# Side-chain edits in a minibinder against COMM domain-containing protein 6

The target was COMM domain-containing protein 6 from Parabasalia, or possibly one domain of it: MLSQQEIKDNMVRFESISTEEAAQLAGVVLDHIQLKSNLSQMLAGLEFSDTSTKQILADTILSFINRLLQSRTATSDCSPLLKQAGLNDEYSEVISKVISNRLDTVVKDLAEKSSGDKLQDLEWRFGLTAASSTGAGTPFIQMRLQFENIQPVSIEMGMTEFYEFAADIKRIQAQMSNTLNI

The starting design was a 71-residue minibinder: MTRKEALEALADFLANKYGINKDAFYLDTLERLYKEILKMADLTEEEIEERMKKAKKDEDGLYRISFDDED

Here is the predicted structure of the unmutated complex.
């Protein structure tokens, strides 16, 4: 997965392809995510005028979409996020349309396909963020979700976020008639 | 509210907040995990600090919070 800086550095390379080719590329990346198919094989089926940047641009879109999914950001308007990542207005509009038209369906399909992966365990860990040269790091809590067949999912919370999580759990408990401990 | 309804509410909360498919939540497993989540949610700041002081670093460079000493 590319870093934010690597995504930004690669965004100028979209000028090497047309906006139609950029839309096709975004569609292929979404197909890759939805079908769990081989990206390089799917890219080989695309005929671009400039093939030298096809893989790099595909990887850039993939990393952007993965970051969008991980942040749980609503996808109704990702054009500003693409512009903030360094993509010009024309390409941002075209790619944003492809994402907006497809991402809700892709996410729903991924959720249905992951239904075979039973959540098996939950682990709590704590850590410290990277310390500054003059101070200690900031504590955080990790909730690590372990599934039957896929890689664990790690959810990290600052202490404020953790106490909000705890309050939500207690609210759910309090709403239950004859709860587990009433 | 029944035990099943309580566990389904937890599954909905986790699914909506963290993007997890609800079908991943089997009721027997979720009941065990719910008890662990409640134990963590009930810890005071002082209790969390005490567990952090006693924790051993794991392979990931993080300190596991354990409830195994509860009896």
């Amino acid at each position: 997965m590319l870093s934010q800086q690597e995504i930004k550095d690669n965004m100028v390379r979209f000028e090497s392809i047309s906006t139609e080719e950029a839309a096709q590329l975004a569609g292929v990346v979404l197909d890759h995510i939805q079908l769990k198919s081989n990206l390089s094989q799917m890219l080989a089926g695309l005929e671009f005028s400039d093939t030298s940047t096809k893989q790099i641009l595909a990887d850039t879109i993939l990393s952007f979409i993965n970051r969008l999914l991980q942040s749980r950001t609503a996808t109704s308007d990702c054009s500003p996020l693409l512009k903030q990542a360094g993509l010009n207005d024309e390409y941002s509009e075209v790619i944003s349309k492809v994402i907006s038209n497809r991402l809700d369906t892709v996410v729903k399909d991924l959720a249905e396909k992951s239904s075979g992966d039973k959540l098996q365990d939950l682990e709590w860990r704590f850590g410290l963020t990277a310390a500054s040269s003059t101070g200690a790091g900031t504590p955080f809590i990790q909730m690590r979700l372990q599934f039957e067949n896929i890689q664990p999912v790690s959810i990290e919370m600052g202490m404020t976020e953790f106490y909000e999580f705890a309050a939500d759990i207690k609210r759910i408990q309090a709403q239950m008639s004859n709860t587990l401990n009433i | 509210m029944t035990r099943k309804e309580a566990l389904e509410a937890l599954a909905d909360f986790l699914a909506n907040k963290y993007g997890i498919n609800k079908d991943a939540f089997y009721l027997d497993t979720l009941e065990r995990l719910y008890k662990e989540i409640l134990k963590m949610a009930d810890l005071t700041e002082e209790e969390i600090e005490e567990r952090m002081k006693k924790a051993k670093k794991d392979e990931d460079g993080l300190y596991r919070i354990s409830f195994d000493d509860e009896d």

The site combined a hydrophobic helical face of the target, including Phe165, Ile169 and Met176, with strands bearing Leu122, Trp124, Phe126 and Met143. The binder's first two helices lay against this surface, while its loops formed backbone hydrogen bonds with target Leu119, Trp124 and Phe126.

All structures, and all gains, losses and neutral effects, were computed rather than measured. Each round edited the best design so far, called the reference.

## Thr29Met, Ile37Trp and Arg64Ile

Round 1 changed threonine 29 to methionine, isoleucine 37 to tryptophan and arginine 64 to isoleucine. In the binder's second helix, Thr29 had touched target Gln120, and Ile37 target Leu122, Phe165 and Ile169; Arg64 had grazed target Trp124 and Arg125. What the edits produced was far weaker predicted binding. No reliable pose emerged. Tryptophan may have overfilled the space around position 37, although its effect was not isolated.

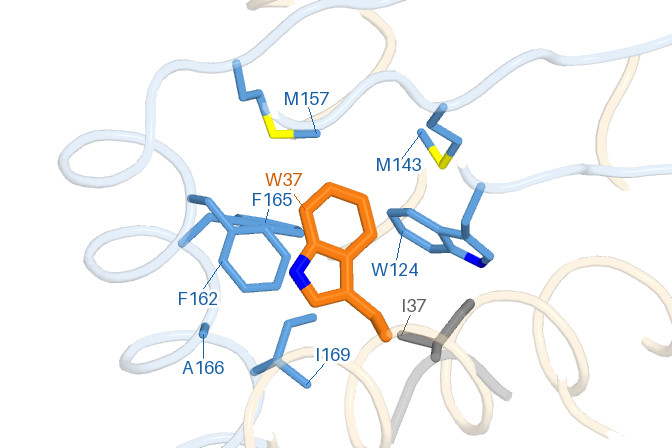
Isoleucine 37 (gray) to tryptophan (orange), with target residues in blue, including Trp124, Phe165 and Ile169. The close-ups each come from a single predicted structure, whose polar contacts are dashed; the text follows the consensus of the predictions, so the two can differ.

## Phe13Asn and Glu36Ile

Round 2 changed phenylalanine 13 to asparagine and glutamate 36 to isoleucine. From the first helix, Phe13 had covered target Phe165, Asp168, Ile169 and Ile172, while Glu36 had sat near the like-charged target Asp121. The pair impaired modelled binding. Ile36 reached target Leu122, but Asn13 only brushed target Phe165 and Asp168. Losing the aromatic ring probably outweighed any relief of charge repulsion.

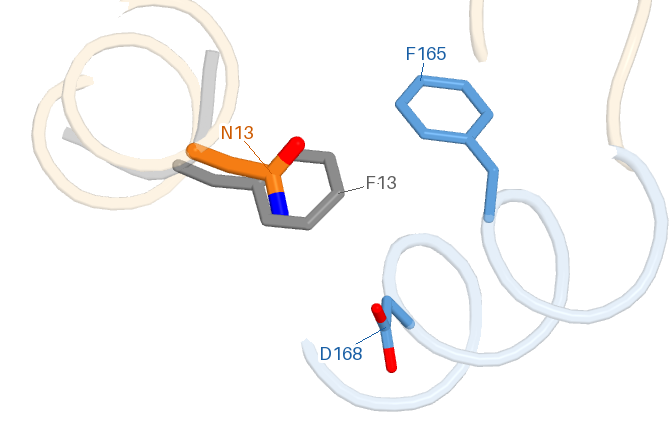
Phenylalanine 13 to asparagine, beside target Phe165 and Asp168.

## Ala41Phe, Asp60Glu and Leu62Phe

Round 3 changed alanine 41 to phenylalanine, aspartate 60 to glutamate and leucine 62 to phenylalanine. Ala41 had rested against target Ala166. In the binder's last loop, Asp60 had formed salt bridges with target Arg125 and Arg144, and Leu62 had touched target Arg125, Phe140 and Gln142. The predicted consequence was greatly weakened binding. The variant could not be placed confidently, perhaps because the close alanine contact left no room for a ring.

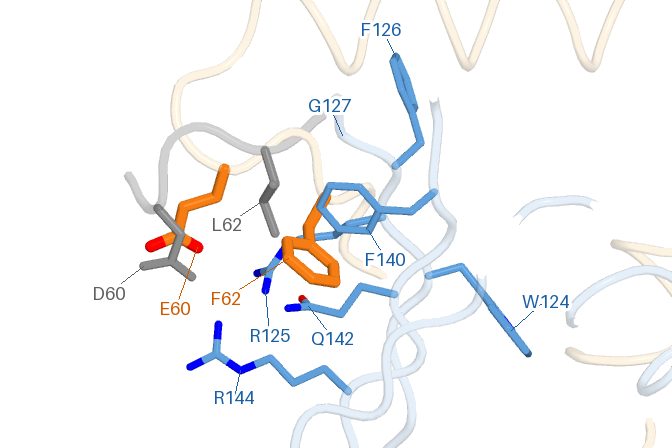
Leucine 62 to phenylalanine and aspartate 60 to glutamate, near target Arg125, Phe140 and Arg144.

## Arg3Met, Ile20Trp and Tyr63Ile

Round 4 changed arginine 3 to methionine, isoleucine 20 to tryptophan and tyrosine 63 to isoleucine. Arg3 had contacted target Leu180, and Ile20 target Leu145 and Phe147; Tyr63 had both packed and paired backbones with target Phe126. The reference remained much the better predicted binder. The variant's pose was unresolved, leaving crowding at position 20 and lost aromatic packing at 63 as possible causes.

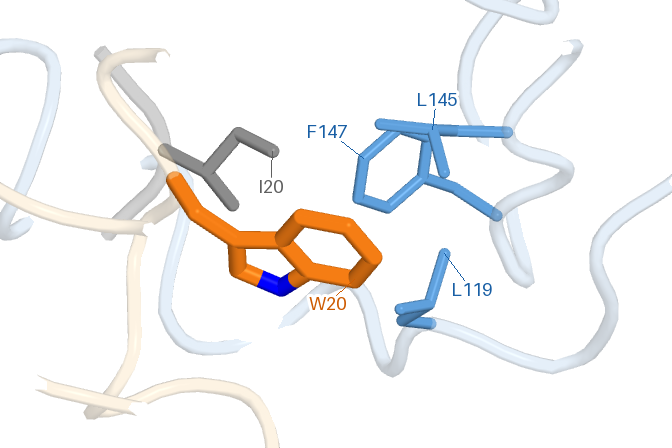
Isoleucine 20 to tryptophan, among target Leu119, Leu145 and Phe147.

## Ala24Tyr and Met52Phe

Round 5 changed alanine 24 to tyrosine and methionine 52 to phenylalanine. Ala24, in a loop, had paired backbones with target Leu119, and Met52, in the third helix, had touched target Phe126. According to the structural model, binding was essentially unaffected, so the reference stayed.

Tyr24 kept the backbone bond and added target Asp117, Phe147 and Ile150, while Phe52 added target Leu128. Binder Ile20, however, left target Leu145. Larger side chains appeared tolerated here without net benefit.

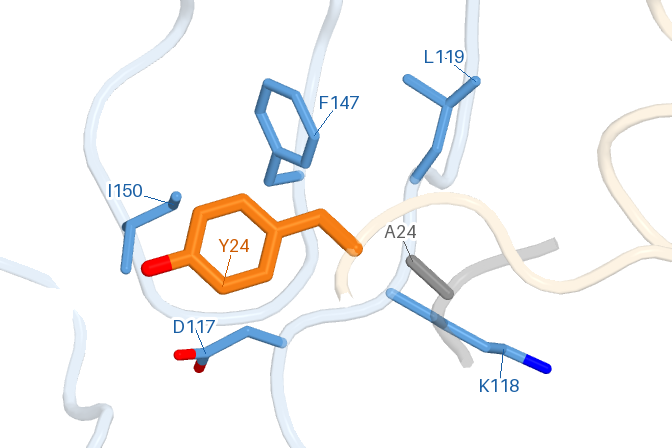
Alanine 24 to tyrosine, with target Asp117, Leu119, Phe147 and Ile150.

## Ile20Phe and Leu62Thr

Round 6 changed isoleucine 20 to phenylalanine and leucine 62 to threonine. The first had lain against target Leu145 and Phe147, the second against target Arg125, Phe140 and Gln142. The computed interaction lost strength against the reference.

Phe20 touched target Met143, Leu145, Val153 and Ile155, but binder Ala24 and Phe25 lost their hold on target Leu119. Thr62 hydrogen-bonded to target Arg125 while giving up the other two partners. Either a displaced loop or the reduced hydrophobic cover could have been responsible.

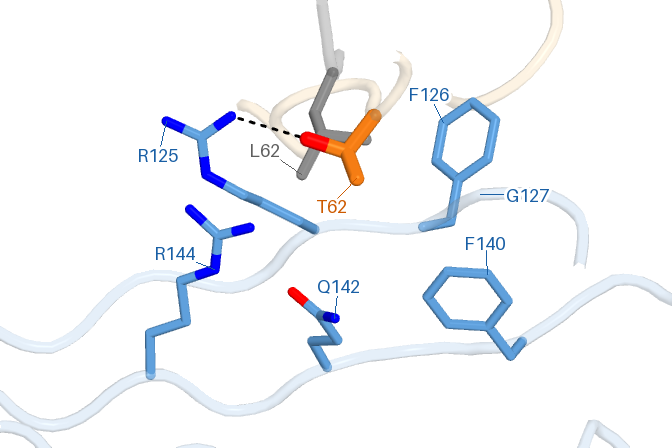
Leucine 62 to threonine, near target Arg125, Phe140 and Gln142.

## Arg32Tyr and Leu33Phe

Round 7 changed arginine 32 to tyrosine and leucine 33 to phenylalanine in the second helix. Arg32 had bonded to the backbone of target Gln120 and bridged to target Asp121; Leu33 had touched target Leu119, Asp121 and Leu122. The edits produced weaker predicted binding. Phe33 retained both target leucines, but Tyr32 merely grazed target Asp121, suggesting that arginine's polar interactions had been useful.

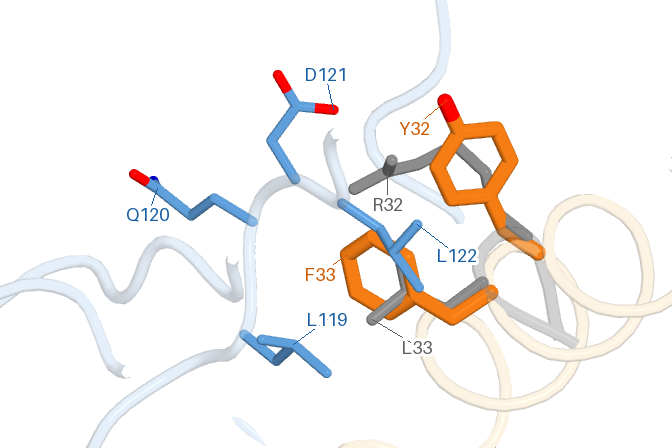
Arginine 32 to tyrosine and leucine 33 to phenylalanine, along target Leu119 through Leu122.

## Lys17Phe and Tyr63Gly

Round 8 changed lysine 17 to phenylalanine and tyrosine 63 to glycine. Lys17 had made a backbone hydrogen bond to target Arg72, and Tyr63 had lain along target Phe126. Together they severely impaired modelled binding, and no dependable pose remained. Glycine removes side-chain packing and adds flexibility, which may have loosened the loop's pairing with the target strand.

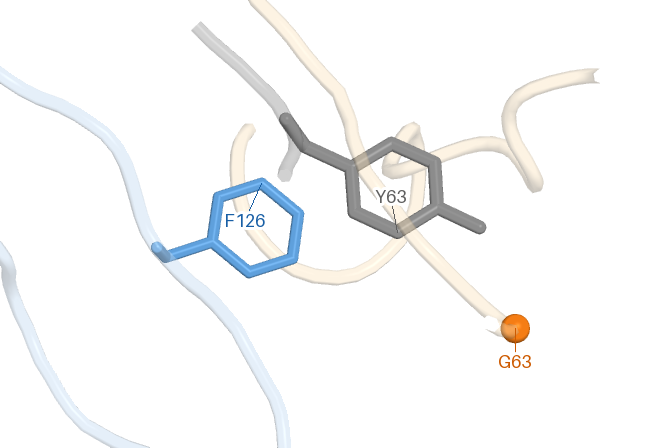
Tyrosine 63 to glycine, beside target Phe126.

## Tyr18Gln, Leu38Glu and Ala41Arg

Round 9 changed tyrosine 18 to glutamine, leucine 38 to glutamate and alanine 41 to arginine. Tyr18 had nestled among target Met143, Ile155 and Phe165, while Leu38 and Ala41 had met target Gln173 and Ala166, respectively. The computed consequence was sharply weakened binding, with uncertain placement. Burying polar and charged groups in a largely hydrophobic interface was probably costly.

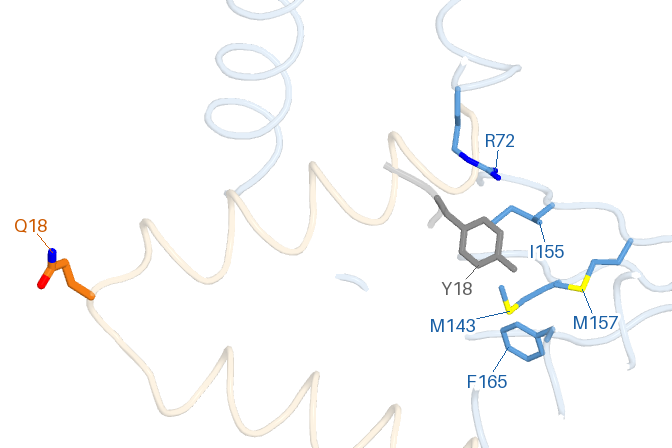
Tyrosine 18 to glutamine, among target Met143, Ile155 and Phe165.

## Phe13Arg and Leu33Arg

Round 10 changed phenylalanine 13 to arginine and leucine 33 to arginine. Phe13 had covered the target helix around Phe165 and Ile169, and Leu33 the patch around target Leu119 and Leu122. The reference was predicted to bind far better. The variant found no convincing pose, plausibly because these nonpolar patches could not compensate for stripping water from two charges.

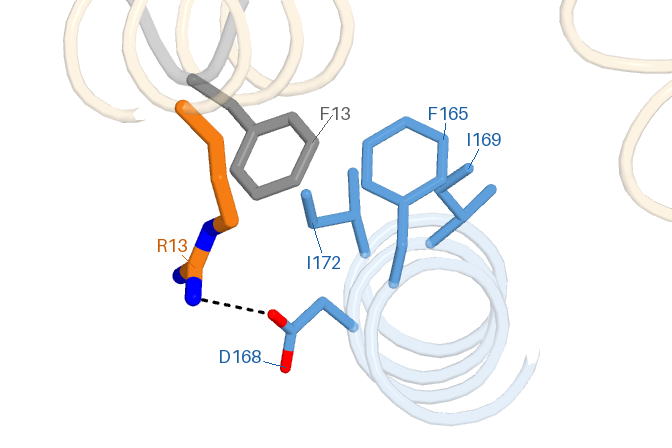
Phenylalanine 13 to arginine, facing target Phe165, Asp168, Ile169 and Ile172.

## Ala24Ser and Tyr34Phe

Round 11 changed alanine 24 to serine and tyrosine 34 to phenylalanine. Ala24 had offered only its backbone bond with target Leu119; Tyr34, in the second helix, had touched target Met176 and Leu180. According to the structural model, binding increased, and the variant became the reference.

Ser24 kept that bond and added another to the backbone of target Asp117. Phe34 settled against target Ile169, Gln173 and Met176, and binder Lys17 gained a salt bridge with target Asp168. Adding a hydroxyl beside a polar backbone and removing one from a mostly nonpolar face could each have helped.

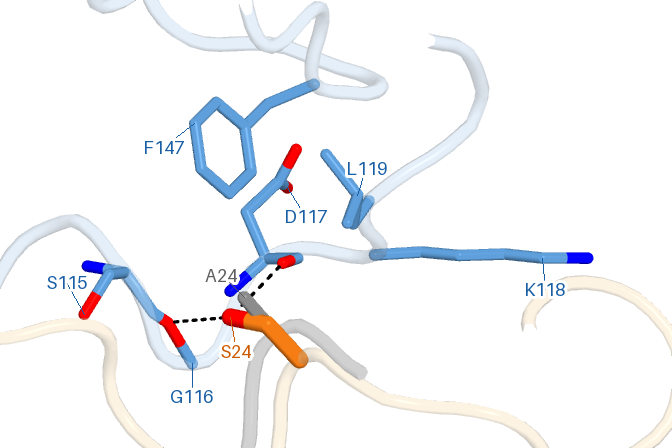
Alanine 24 to serine, beside target Asp117, Lys118 and Leu119.

## Phe13Ser, Lys17Leu and Asp60Asn

Round 12 changed phenylalanine 13 to serine, lysine 17 to leucine and aspartate 60 to asparagine. Phe13 had covered the target helix, Lys17 had engaged target Arg72 and Asp168, and Asp60 had bridged target Arg125 and Arg144. The predicted interaction lost much strength against the reference.

The pose shifted. Leu17 met target Phe165, but Ser13 scarcely reached it, and Asn60 had no stable partner. As in rounds 2 and 10, removing Phe13 probably contributed, here alongside the lost salt bridges.

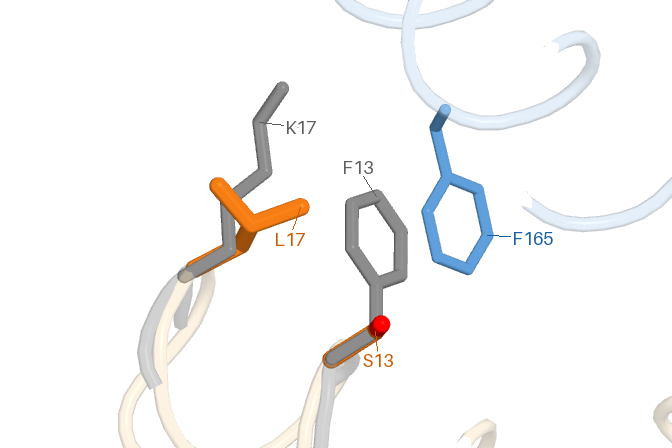
Phenylalanine 13 to serine and lysine 17 to leucine, beside target Phe165.

## Lys17Arg, Tyr18Phe and Glu45Val

Round 13 changed lysine 17 to arginine, tyrosine 18 to phenylalanine and glutamate 45 to valine. Lys17 had bridged to target Asp168, Tyr18 had touched target Met143, Ile155 and Phe165, and both had made backbone bonds to target Arg72. Glu45, in the third helix, had skimmed target Tyr163. The edits produced tighter predicted binding and were carried forward.

Arg17 bridged to target Glu161 instead, and Phe18 added target Met157, although both Arg72 bonds disappeared. Val45 packed against target Tyr163 and, like binder Leu43, made a backbone hydrogen bond to it. Better hydrophobic matching was a likely reason, but no single edit could be credited.

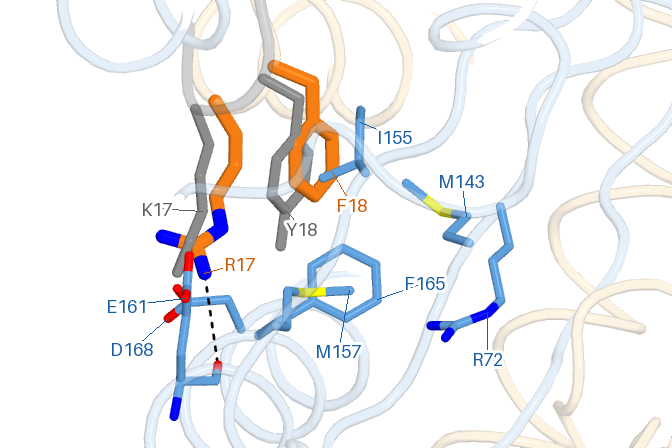
Lysine 17 to arginine and tyrosine 18 to phenylalanine, near target Met143, Met157, Glu161 and Phe165.

## Ile20His and Asp23Thr

Round 14 changed isoleucine 20 to histidine and aspartate 23 to threonine within one loop. Ile20 had rested on target Leu145, while Asp23 had hardly reached target Gly116. The pair impaired modelled binding. In a shifted pose, His20 lacked a steady partner, Thr23 only brushed target Ile150, and binder Phe18 left target Met143. The more polar histidine may have removed a hydrophobic anchor.

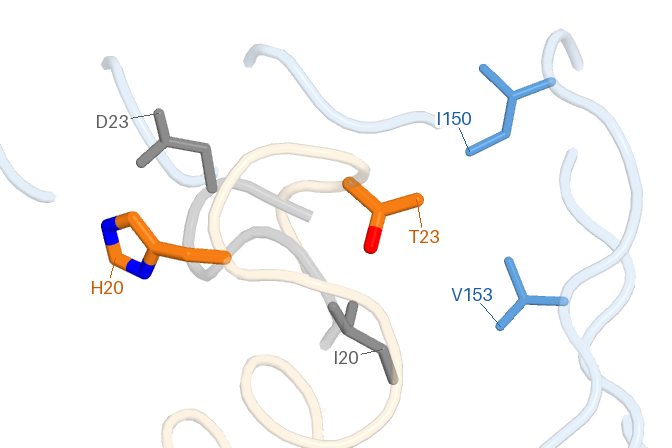
Isoleucine 20 to histidine and aspartate 23 to threonine, with target Ile150 and Val153.

## Ala9Leu and Arg64Pro

Round 15 changed alanine 9 to leucine and arginine 64 to proline. Ala9, in the first helix, had made no consistent target contact, and Arg64 had grazed target Trp124 and Arg125. The predicted consequence was strengthened binding, and both edits were kept.

Leu9 lightly touched target Ile172 and Gln175, Pro64 remained peripheral, and binder Phe34 and Leu38 gained target Ile182. The edited residues' contacts did not explain the gain, although proline may have stiffened the strand-pairing loop.

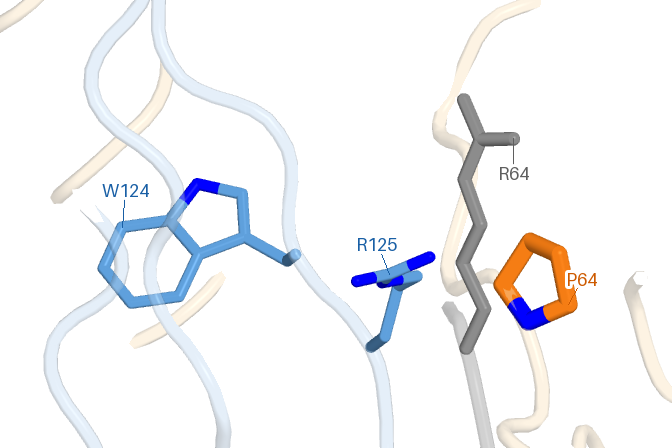
Arginine 64 to proline, beside target Trp124 and Arg125.

## The resulting design and the target's preferences

The best design combined the edits of rounds 11, 13 and 15 and was predicted to bind far better than the start, with a confidently modelled interface: MTRKEALELLADFLANRFGINKDSFYLDTLERLFKEILKMADLTVEEIEERMKKAKKDEDGLYPISFDDED

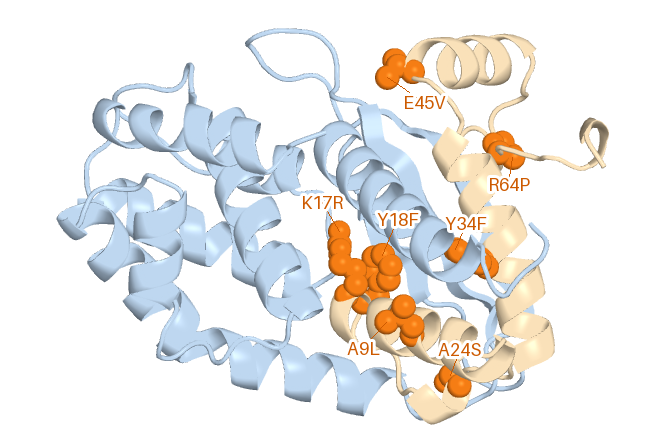
The final complex, with the target pale blue, the binder pale orange and side chains differing from the start as orange spheres.

Because edits always came in groups, preferences at single positions remained inferences. The predictions favored a hydrophobic binder face, with phenylalanines at 13, 18 and 34, aliphatic residues at 20, 33, 37, 45 and 62, and a small residue at 41. Around it, they favored Ser24 against the target backbone and complementary charges: Arg17, Arg32 and Asp60 opposite target Glu161, Asp121 and the Arg125–Arg144 pair, respectively. Binder Tyr63 and Ile65, flanking Pro64, supplied backbone pairing and packing along the target strand.

The predictions disfavored variants with polar or charged replacements on the hydrophobic face, bulky rings at 20, 37 or 41, or no aromatic ring at 63. Extra contacts alone were insufficient, and the predicted gains came with conservative edits at established contacts and bolder ones at the margins.